The target was the eukaryotic small ribosomal subunit protein uS19c: MTRLPKKNPFVANHLLRKIEKLNMKEKKKIILTWSRASTIIPTMIGHTIAIHNGKEHLPIYITGSMVGHKLGEFAPTLTFNGHPKKDNKSRRNKVK

The starting design was a minibinder of 87 residues: SYANLQRVKRIIRVVLEAMGMPDMVERMLDMIERLARTMPMNEDDFGSMAAQMLEQEGITADDLRRVYDRLSPAERRILRFMIEALQ

This is the structural model for those sequences.
Amino acid sequence: MTRLPKKNPFVANHLLRKIEKLNMKEKKKIILTWSRASTIIPTMIGHTIAIHNGKEHLPIYITGSMVGHKLGEFAPTLTFNGHPKKDNKSRRNKVK
Amino acid sequence: SYANLQRVKRIIRVVLEAMGMPDMVERMLDMIERLARTMPMNEDDFGSMAAQMLEQEGITADDLRRVYDRLSPAERRILRFMIEALQ
């Protein structure tokens, strides 16, 4: 239930065009994307999409169970845990 | 293969330099190298991936055609795959 797509799921135009072109030609080429915010839709199933995580593209094979999720959920960023707490402490005004 | 990775890397360098973007060369070469470590890739895969990386930076199929004469025959074959991927 919670995986149902929103009524207007966002899919980057270039990504949608690449998927449609490959499906029309019945080709399975790896698709590179920087669009972590794009929602996985059924026409993507069976493709391998390489999703940029800030450092590299991580190839992810798309299955039916992934539909409705965002691509970025499967390519975690290297900074997503946010734990260099050293930068947050003692950053009050320093005397010149 | 290693030879195809080196050919794609030279194509990327030639294209970016011709487009006045030499400061992007090292970053894009690093991206294609990292991707090559993740999975085995044939000549068509390298072409497709390099084309997608260059397209992200606004490079078109016509831009690729302009560097054709600067490339070796083996590099030209990969460039044709790259042009096909952008069309």

The site on the target lay across several strands and their neighbouring loops. Its hydrophobic surface included Ile30, Ile31, Leu32, Trp34 and Pro59, and its charged residues included Arg17, Lys18 and Lys21 in a helix and Lys29, Lys55 and Glu56 in loops. The binder met this surface mainly with its second and third helices and the loop between them.

All structures and binding effects described here were predicted by computation, and none was measured in a laboratory. Each step made one edit to the incumbent, the best design up to that point, and was judged against it.

## Step 1: Met53 to Ser

Changing the binder's Met53 to Ser was predicted to lower binding. Met53, in the third helix, had rested against the target's Leu32 and Trp34, and with serine the binder could not be placed on the target with confidence. A short, polar side chain probably could not cover these hydrophobic residues as methionine had. The starting design remained the incumbent.

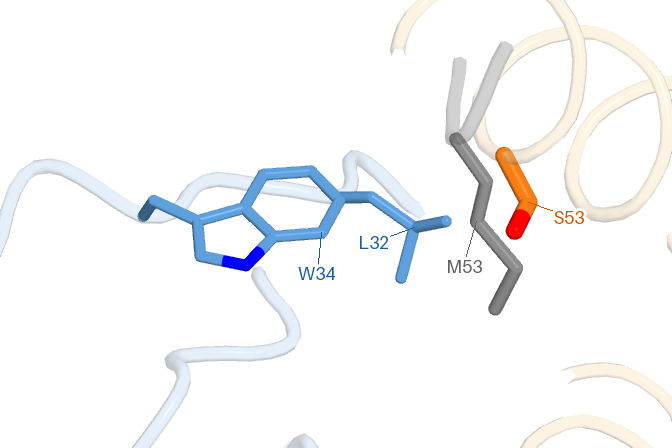
Met53 to Ser is shown with the old side chain in gray, the new one in orange, and the target's Leu32 and Trp34 in blue. Dashes in these pictures mark polar contacts in a single prediction; the description keeps to bonds found in a majority of the models.

## Step 2: Met49 to Val

Once Met49 was changed to Val, the design became a far tighter binder in the prediction. At this third-helix position, both side chains touched the target's Ile30 and Leu32. The differences lay nearby: the binder's Leu35 traded the target's Leu32 for Pro59, and the binder's Asp45 came against the target's Ile30. The compact valine may have let the helices settle better while keeping the position hydrophobic. Val49 was carried forward.

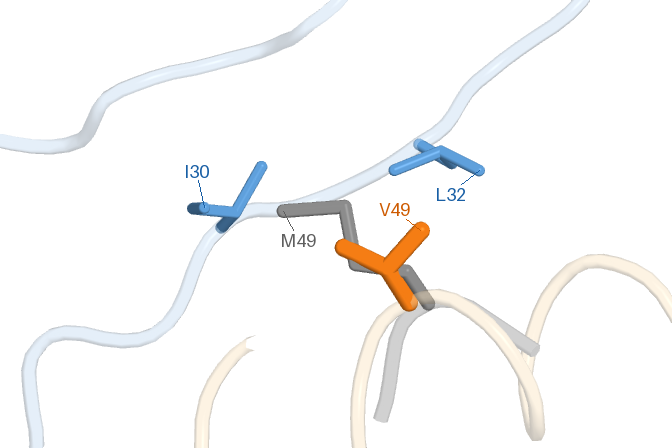
Met49 to Val is shown with the target's Ile30 and Leu32.

## Step 3: Asp44 to Glu

Predicted affinity was compromised by the edit of Asp44 to Glu. In the binder's third helix, Asp44 had formed a salt bridge with the target's Lys29. Glutamate kept the bridge and also lay against that lysine, so the contacts did not explain the decline. One possibility was that the longer, more flexible side chain cost more to hold in place. Asp44 stayed.

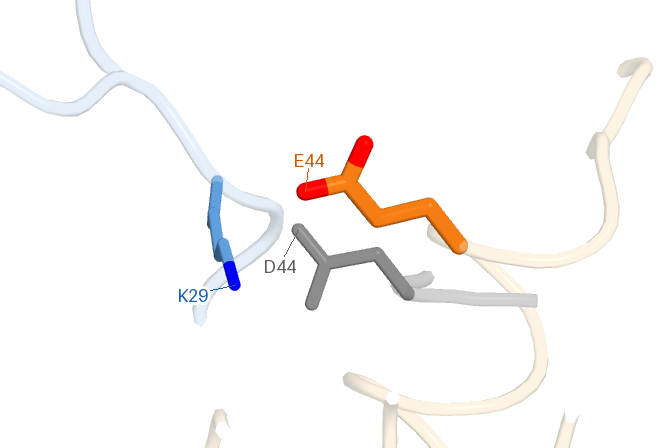
Asp44 to Glu is shown beside the target's Lys29.

## Step 4: Pro22 to Glu

With Pro22 changed to Glu, the binder was expected to track the incumbent closely. Neither residue made lasting contact with the target from this position in the second helix, which probably explained why so different a side chain mattered so little. The edit was not kept.

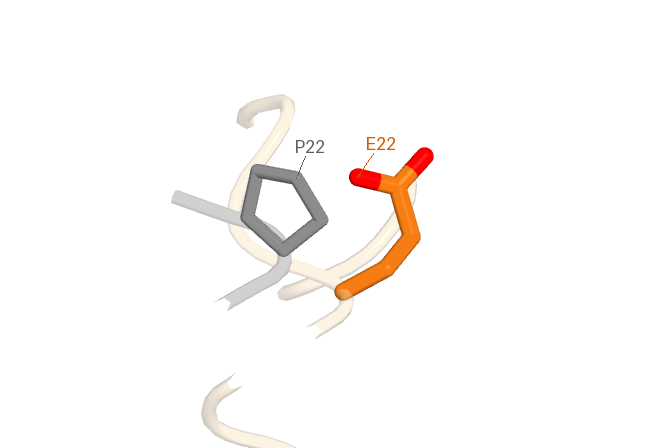
Pro22 to Glu is shown with no target residue near enough to be drawn.

## Step 5: Arg34 to His

The binder's Arg34 was changed to His, and the predicted outcome for binding was a decline. Both side chains reached from the second helix to touch the target's Glu56. Histidine is shorter and mostly uncharged at neutral pH, so the edit may have given up an attraction to that acidic residue even though the contact survived. The incumbent kept Arg34.

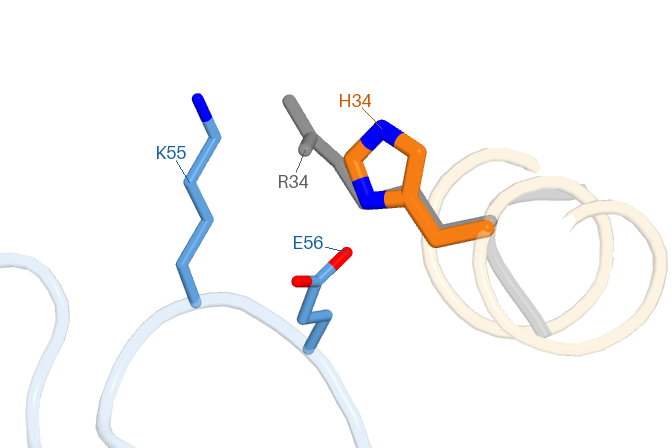
Arg34 to His is shown with the target's Lys55 and Glu56.

## Step 6: Thr38 to Arg

For Thr38 to Arg, the computed verdict was a gain. Threonine, in the binder's second helix, had touched only the target's Pro59. Arginine kept that contact, extended it to Leu58 and formed a salt bridge with Glu56. Its chemistry appeared to suit this patch, since a long aliphatic stem can lie along hydrophobic residues while the charged tip meets a carboxylate. Arg38 joined Val49 in the incumbent.

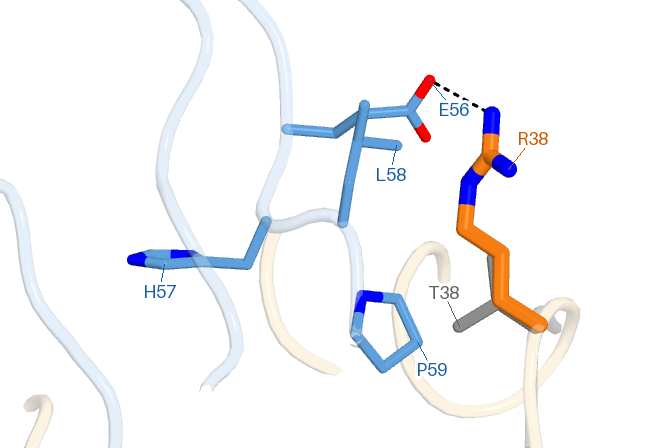
Thr38 to Arg is shown with the target's Glu56, His57, Leu58 and Pro59.

## Step 7: Arg38 to Glu

Changing the new Arg38 to Glu was predicted to lower binding sharply. Glutamate still touched the target's Pro59, but the salt bridge with Glu56 and the contact with Leu58 were gone. A new contact between the binder's Met39 and the target's Thr48 did not compensate. The result supported the inference that position 38 benefited from reach and positive charge, and Arg38 was retained.

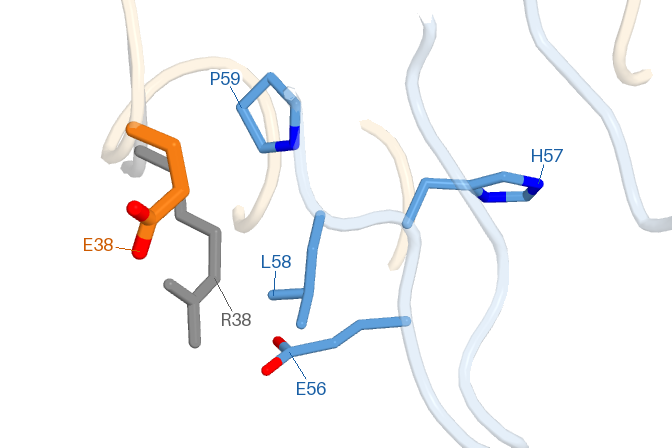
Arg38 to Glu is shown with the target's Glu56, His57, Leu58 and Pro59.

## Step 8: Glu84 to Arg

Once Glu84 was changed to Arg, the design was modelled as a weaker binder. Glu84, in the binder's fifth helix, had only grazed the target's Lys27, and arginine found no consistent partner. So faint a contact explained little, although swapping a negative charge for a positive one may have been unfavorable near a lysine-rich target. The edit was dropped.

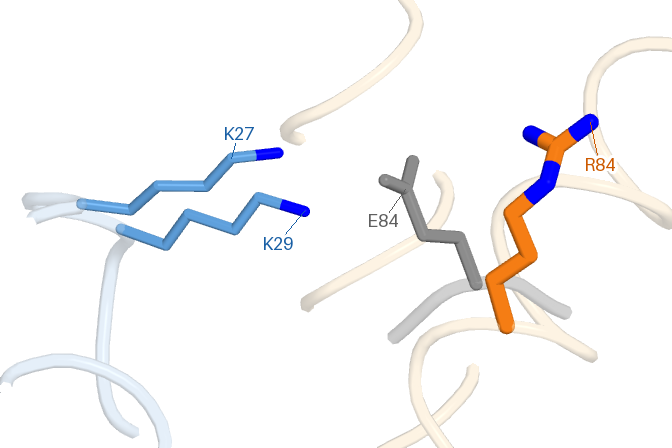
Glu84 to Arg is shown with the target's Lys27 and Lys29.

## Step 9: Met31 to Phe

Computed affinity was severely compromised by the edit of Met31 to Phe. In the incumbent, this second-helix methionine just brushed the target's Trp34 and His57, whereas the variant yielded no reliable bound arrangement. The rigid ring may have failed to fit where a flexible chain could, either at the interface or within the binder, but the contacts could not settle this. Met31 stayed.

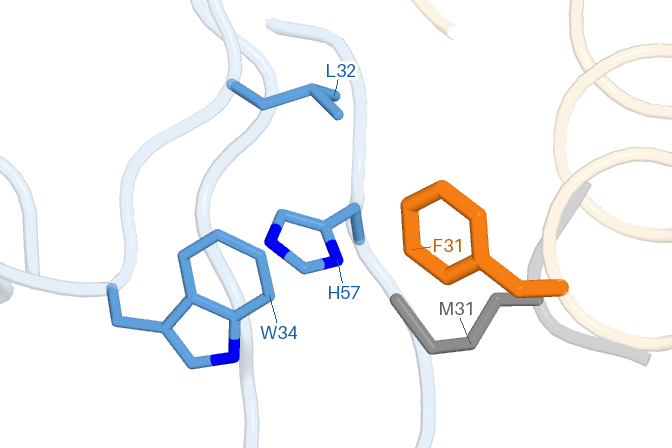
Met31 to Phe is shown with the target's Leu32, Trp34 and His57.

## Step 10: Gln52 to Leu

With Gln52 changed to Leu, the binder was expected to underperform the incumbent by a wide margin. From the third helix, Gln52 had hydrogen-bonded to the target's Lys18 and to the backbone of Ile30 and Leu32, while also resting against Lys18 and Leu32. The leucine variant had no dependable placement. Leucine is similar in size but lacks the amide, so the lost hydrogen bonds were the likely cause. Gln52 was kept.

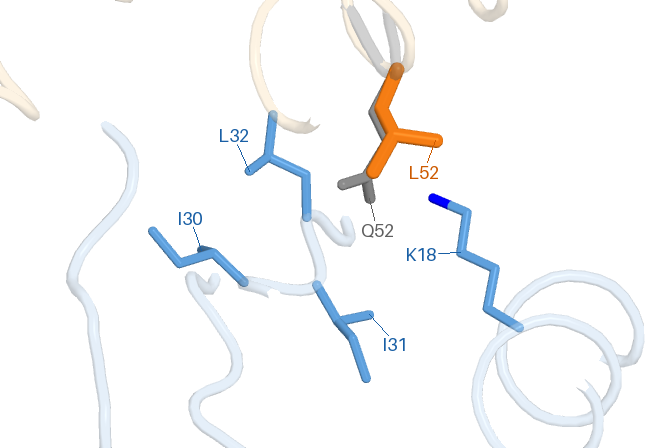
Gln52 to Leu is shown laid onto the earlier design's pose, with the target's Lys18, Ile30, Ile31 and Leu32.

## Step 11: Gln52 to Phe

The same Gln52 was changed to Phe, and the predicted outcome was a steep decline in binding. Again the binder's position on the target was uncertain. Phenylalanine offered more hydrophobic surface, but it could not replace glutamine's hydrogen bonds to the target's Lys18 and backbone, and its bulk may have added crowding. The incumbent was unchanged.

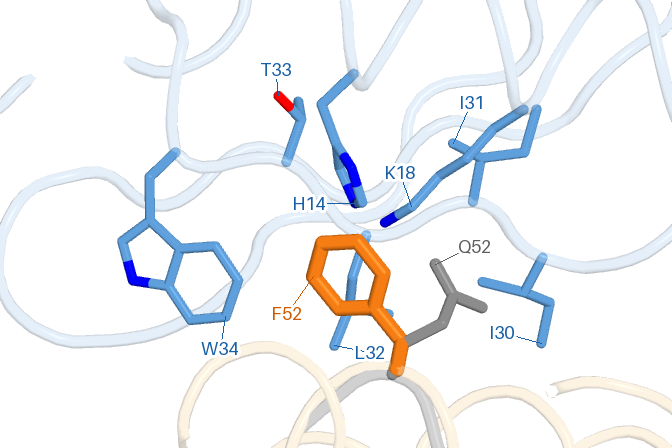
Gln52 to Phe is shown laid onto the earlier design's pose, with target residues including Lys18, Ile30, Leu32 and Trp34.

## Step 12: Ala85 to Arg

For Ala85 to Arg, the computed verdict was a large loss. Alanine, in the binder's fifth helix, had made glancing contact with the target's Lys21, and arginine held no stable contact. This did not account for the size of the effect. A bulky, positive side chain might have been poorly tolerated near the target's basic helix. Ala85 remained.

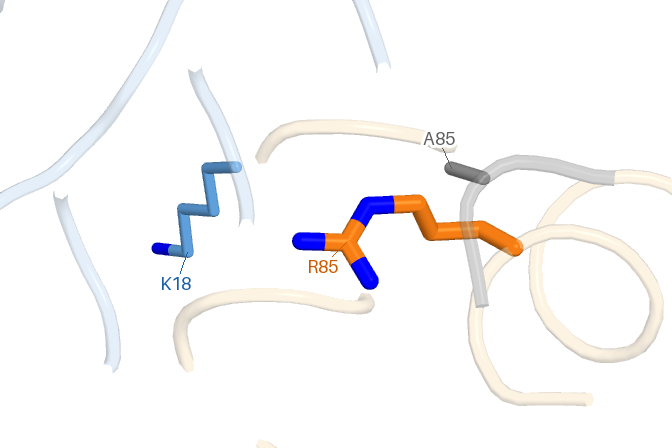
Ala85 to Arg is shown with the target's Lys18.

## Step 13: Arg34 to Glu

Changing Arg34 to Glu was predicted to lower binding greatly. The binder's arginine had touched the target's Glu56 while sitting near the like charge of Lys55, so a reversal could have seemed attractive. Glutamate, however, still touched Glu56 and now placed negative charge beside it. The target's Glu56 thus appeared to matter more here than its Lys55. The edit was discarded.

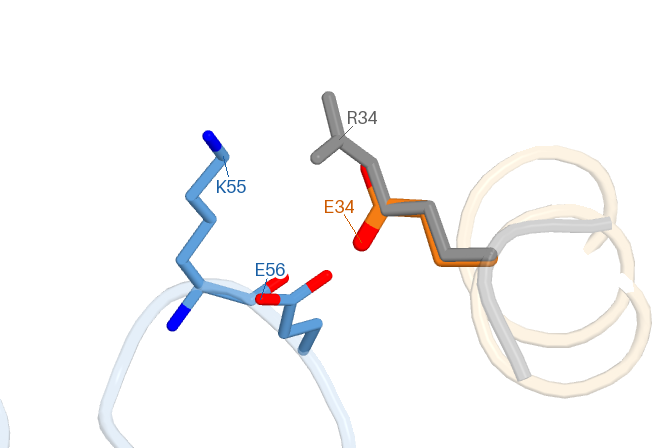
Arg34 to Glu is shown with the target's Lys55 and Glu56.

## Step 14: Gln56 to His

Once the binder's Gln56 was changed to His, the design was modelled as a tighter binder. Both side chains lay against the target's Trp34 from the third helix, but histidine's flat aromatic ring may have matched the indole better. Elsewhere, the binder's Arg34 gained contact with the target's Lys55. His56 was carried forward with Val49 and Arg38.

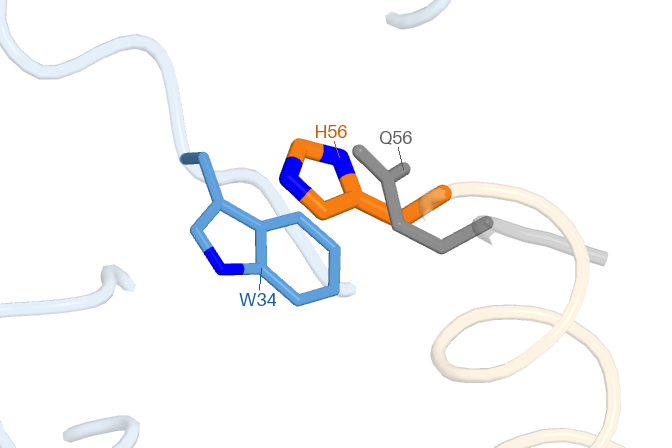
Gln56 to His is shown beside the target's Trp34.

## Step 15: Gln52 to Met

Predicted affinity was reduced by the edit of Gln52 to Met. Methionine nestled against the target's Lys18, Ile31 and Leu32, and the binder's Ser48 gained a hydrogen bond to the target's Lys29. Yet glutamine's hydrogen bonds to Lys18 and to the backbone of Ile30 and Leu32 were lost. As with leucine and phenylalanine, a nonpolar side chain seemed unable to make up for them, and Gln52 stayed.

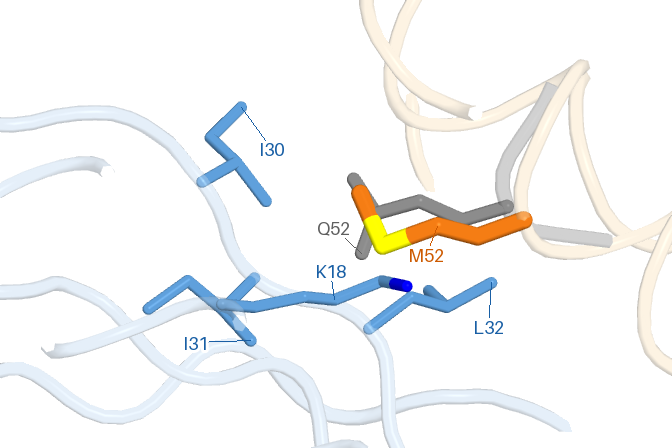
Gln52 to Met is shown with the target's Lys18, Ile30, Ile31 and Leu32.

## Step 16: Arg34 to Trp

With Arg34 changed to Trp, the binder was expected to underperform the incumbent. Tryptophan touched the target's Glu56 and hydrogen-bonded to it, while both the contact with Lys55 and the pairing of like charges disappeared. Histidine, glutamate and tryptophan had all removed a full positive charge near Glu56, which suggested a shared reason for their declines. Arg34 was kept.

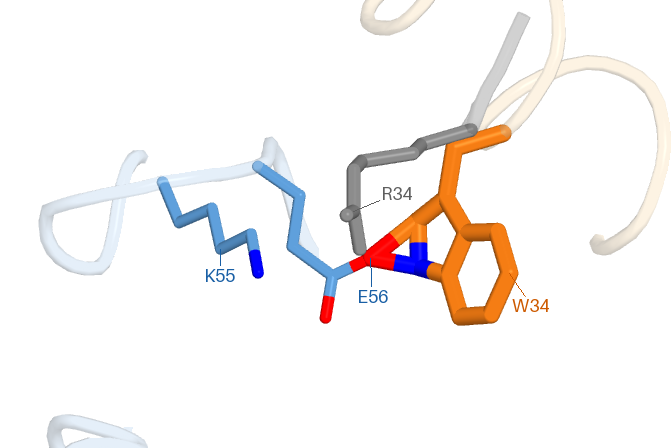
Arg34 to Trp is shown with the target's Lys55 and Glu56.

## The final design

The best design overall combined Thr38 to Arg, Met49 to Val and Gln56 to His. It was predicted to bind far better than the start, and its interface was modelled with confidence.

Its sequence was: SYANLQRVKRIIRVVLEAMGMPDMVERMLDMIERLARRMPMNEDDFGSVAAQMLEHEGITADDLRRVYDRLSPAERRILRFMIEALQ

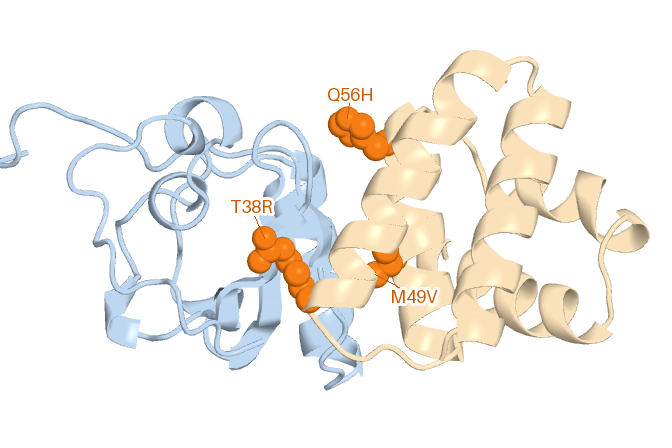
The whole final complex is shown with the target in pale blue, the binder in pale orange, and the side chains that differ from the start as orange spheres.

## What the target wanted from a binder

On the binder's third helix, the predictions favored a polar anchor among hydrophobic contacts. Gln52 supplied an amide for the target's Lys18 and the backbone of Ile30 and Leu32. Around it, the binder's compact Val49 and longer Met53 covered the target's Leu32, the ring of His56 met the target's Trp34, and the short, acidic Asp44 paired with the target's Lys29.

On the second helix, they favored long, positive side chains at binder positions 34 and 38, near the target's Glu56, with Arg38 making the salt bridge. The binder's Leu35 and Met39 also lay against the target's Pro59, and the backbone of its Gln87 hydrogen-bonded to the target's Lys21, though these positions were never varied.

The predictions argued against nonpolar replacements for the binder's Gln52, a small polar residue at 53, phenylalanine at 31 and a longer acid at 44. They also disfavored giving up arginine at 34 or 38, especially for glutamate, and introducing it at 84 or 85. Positive charge was predicted to help where it faced the target's Glu56, and to hurt on the fifth helix, near the target's lysines.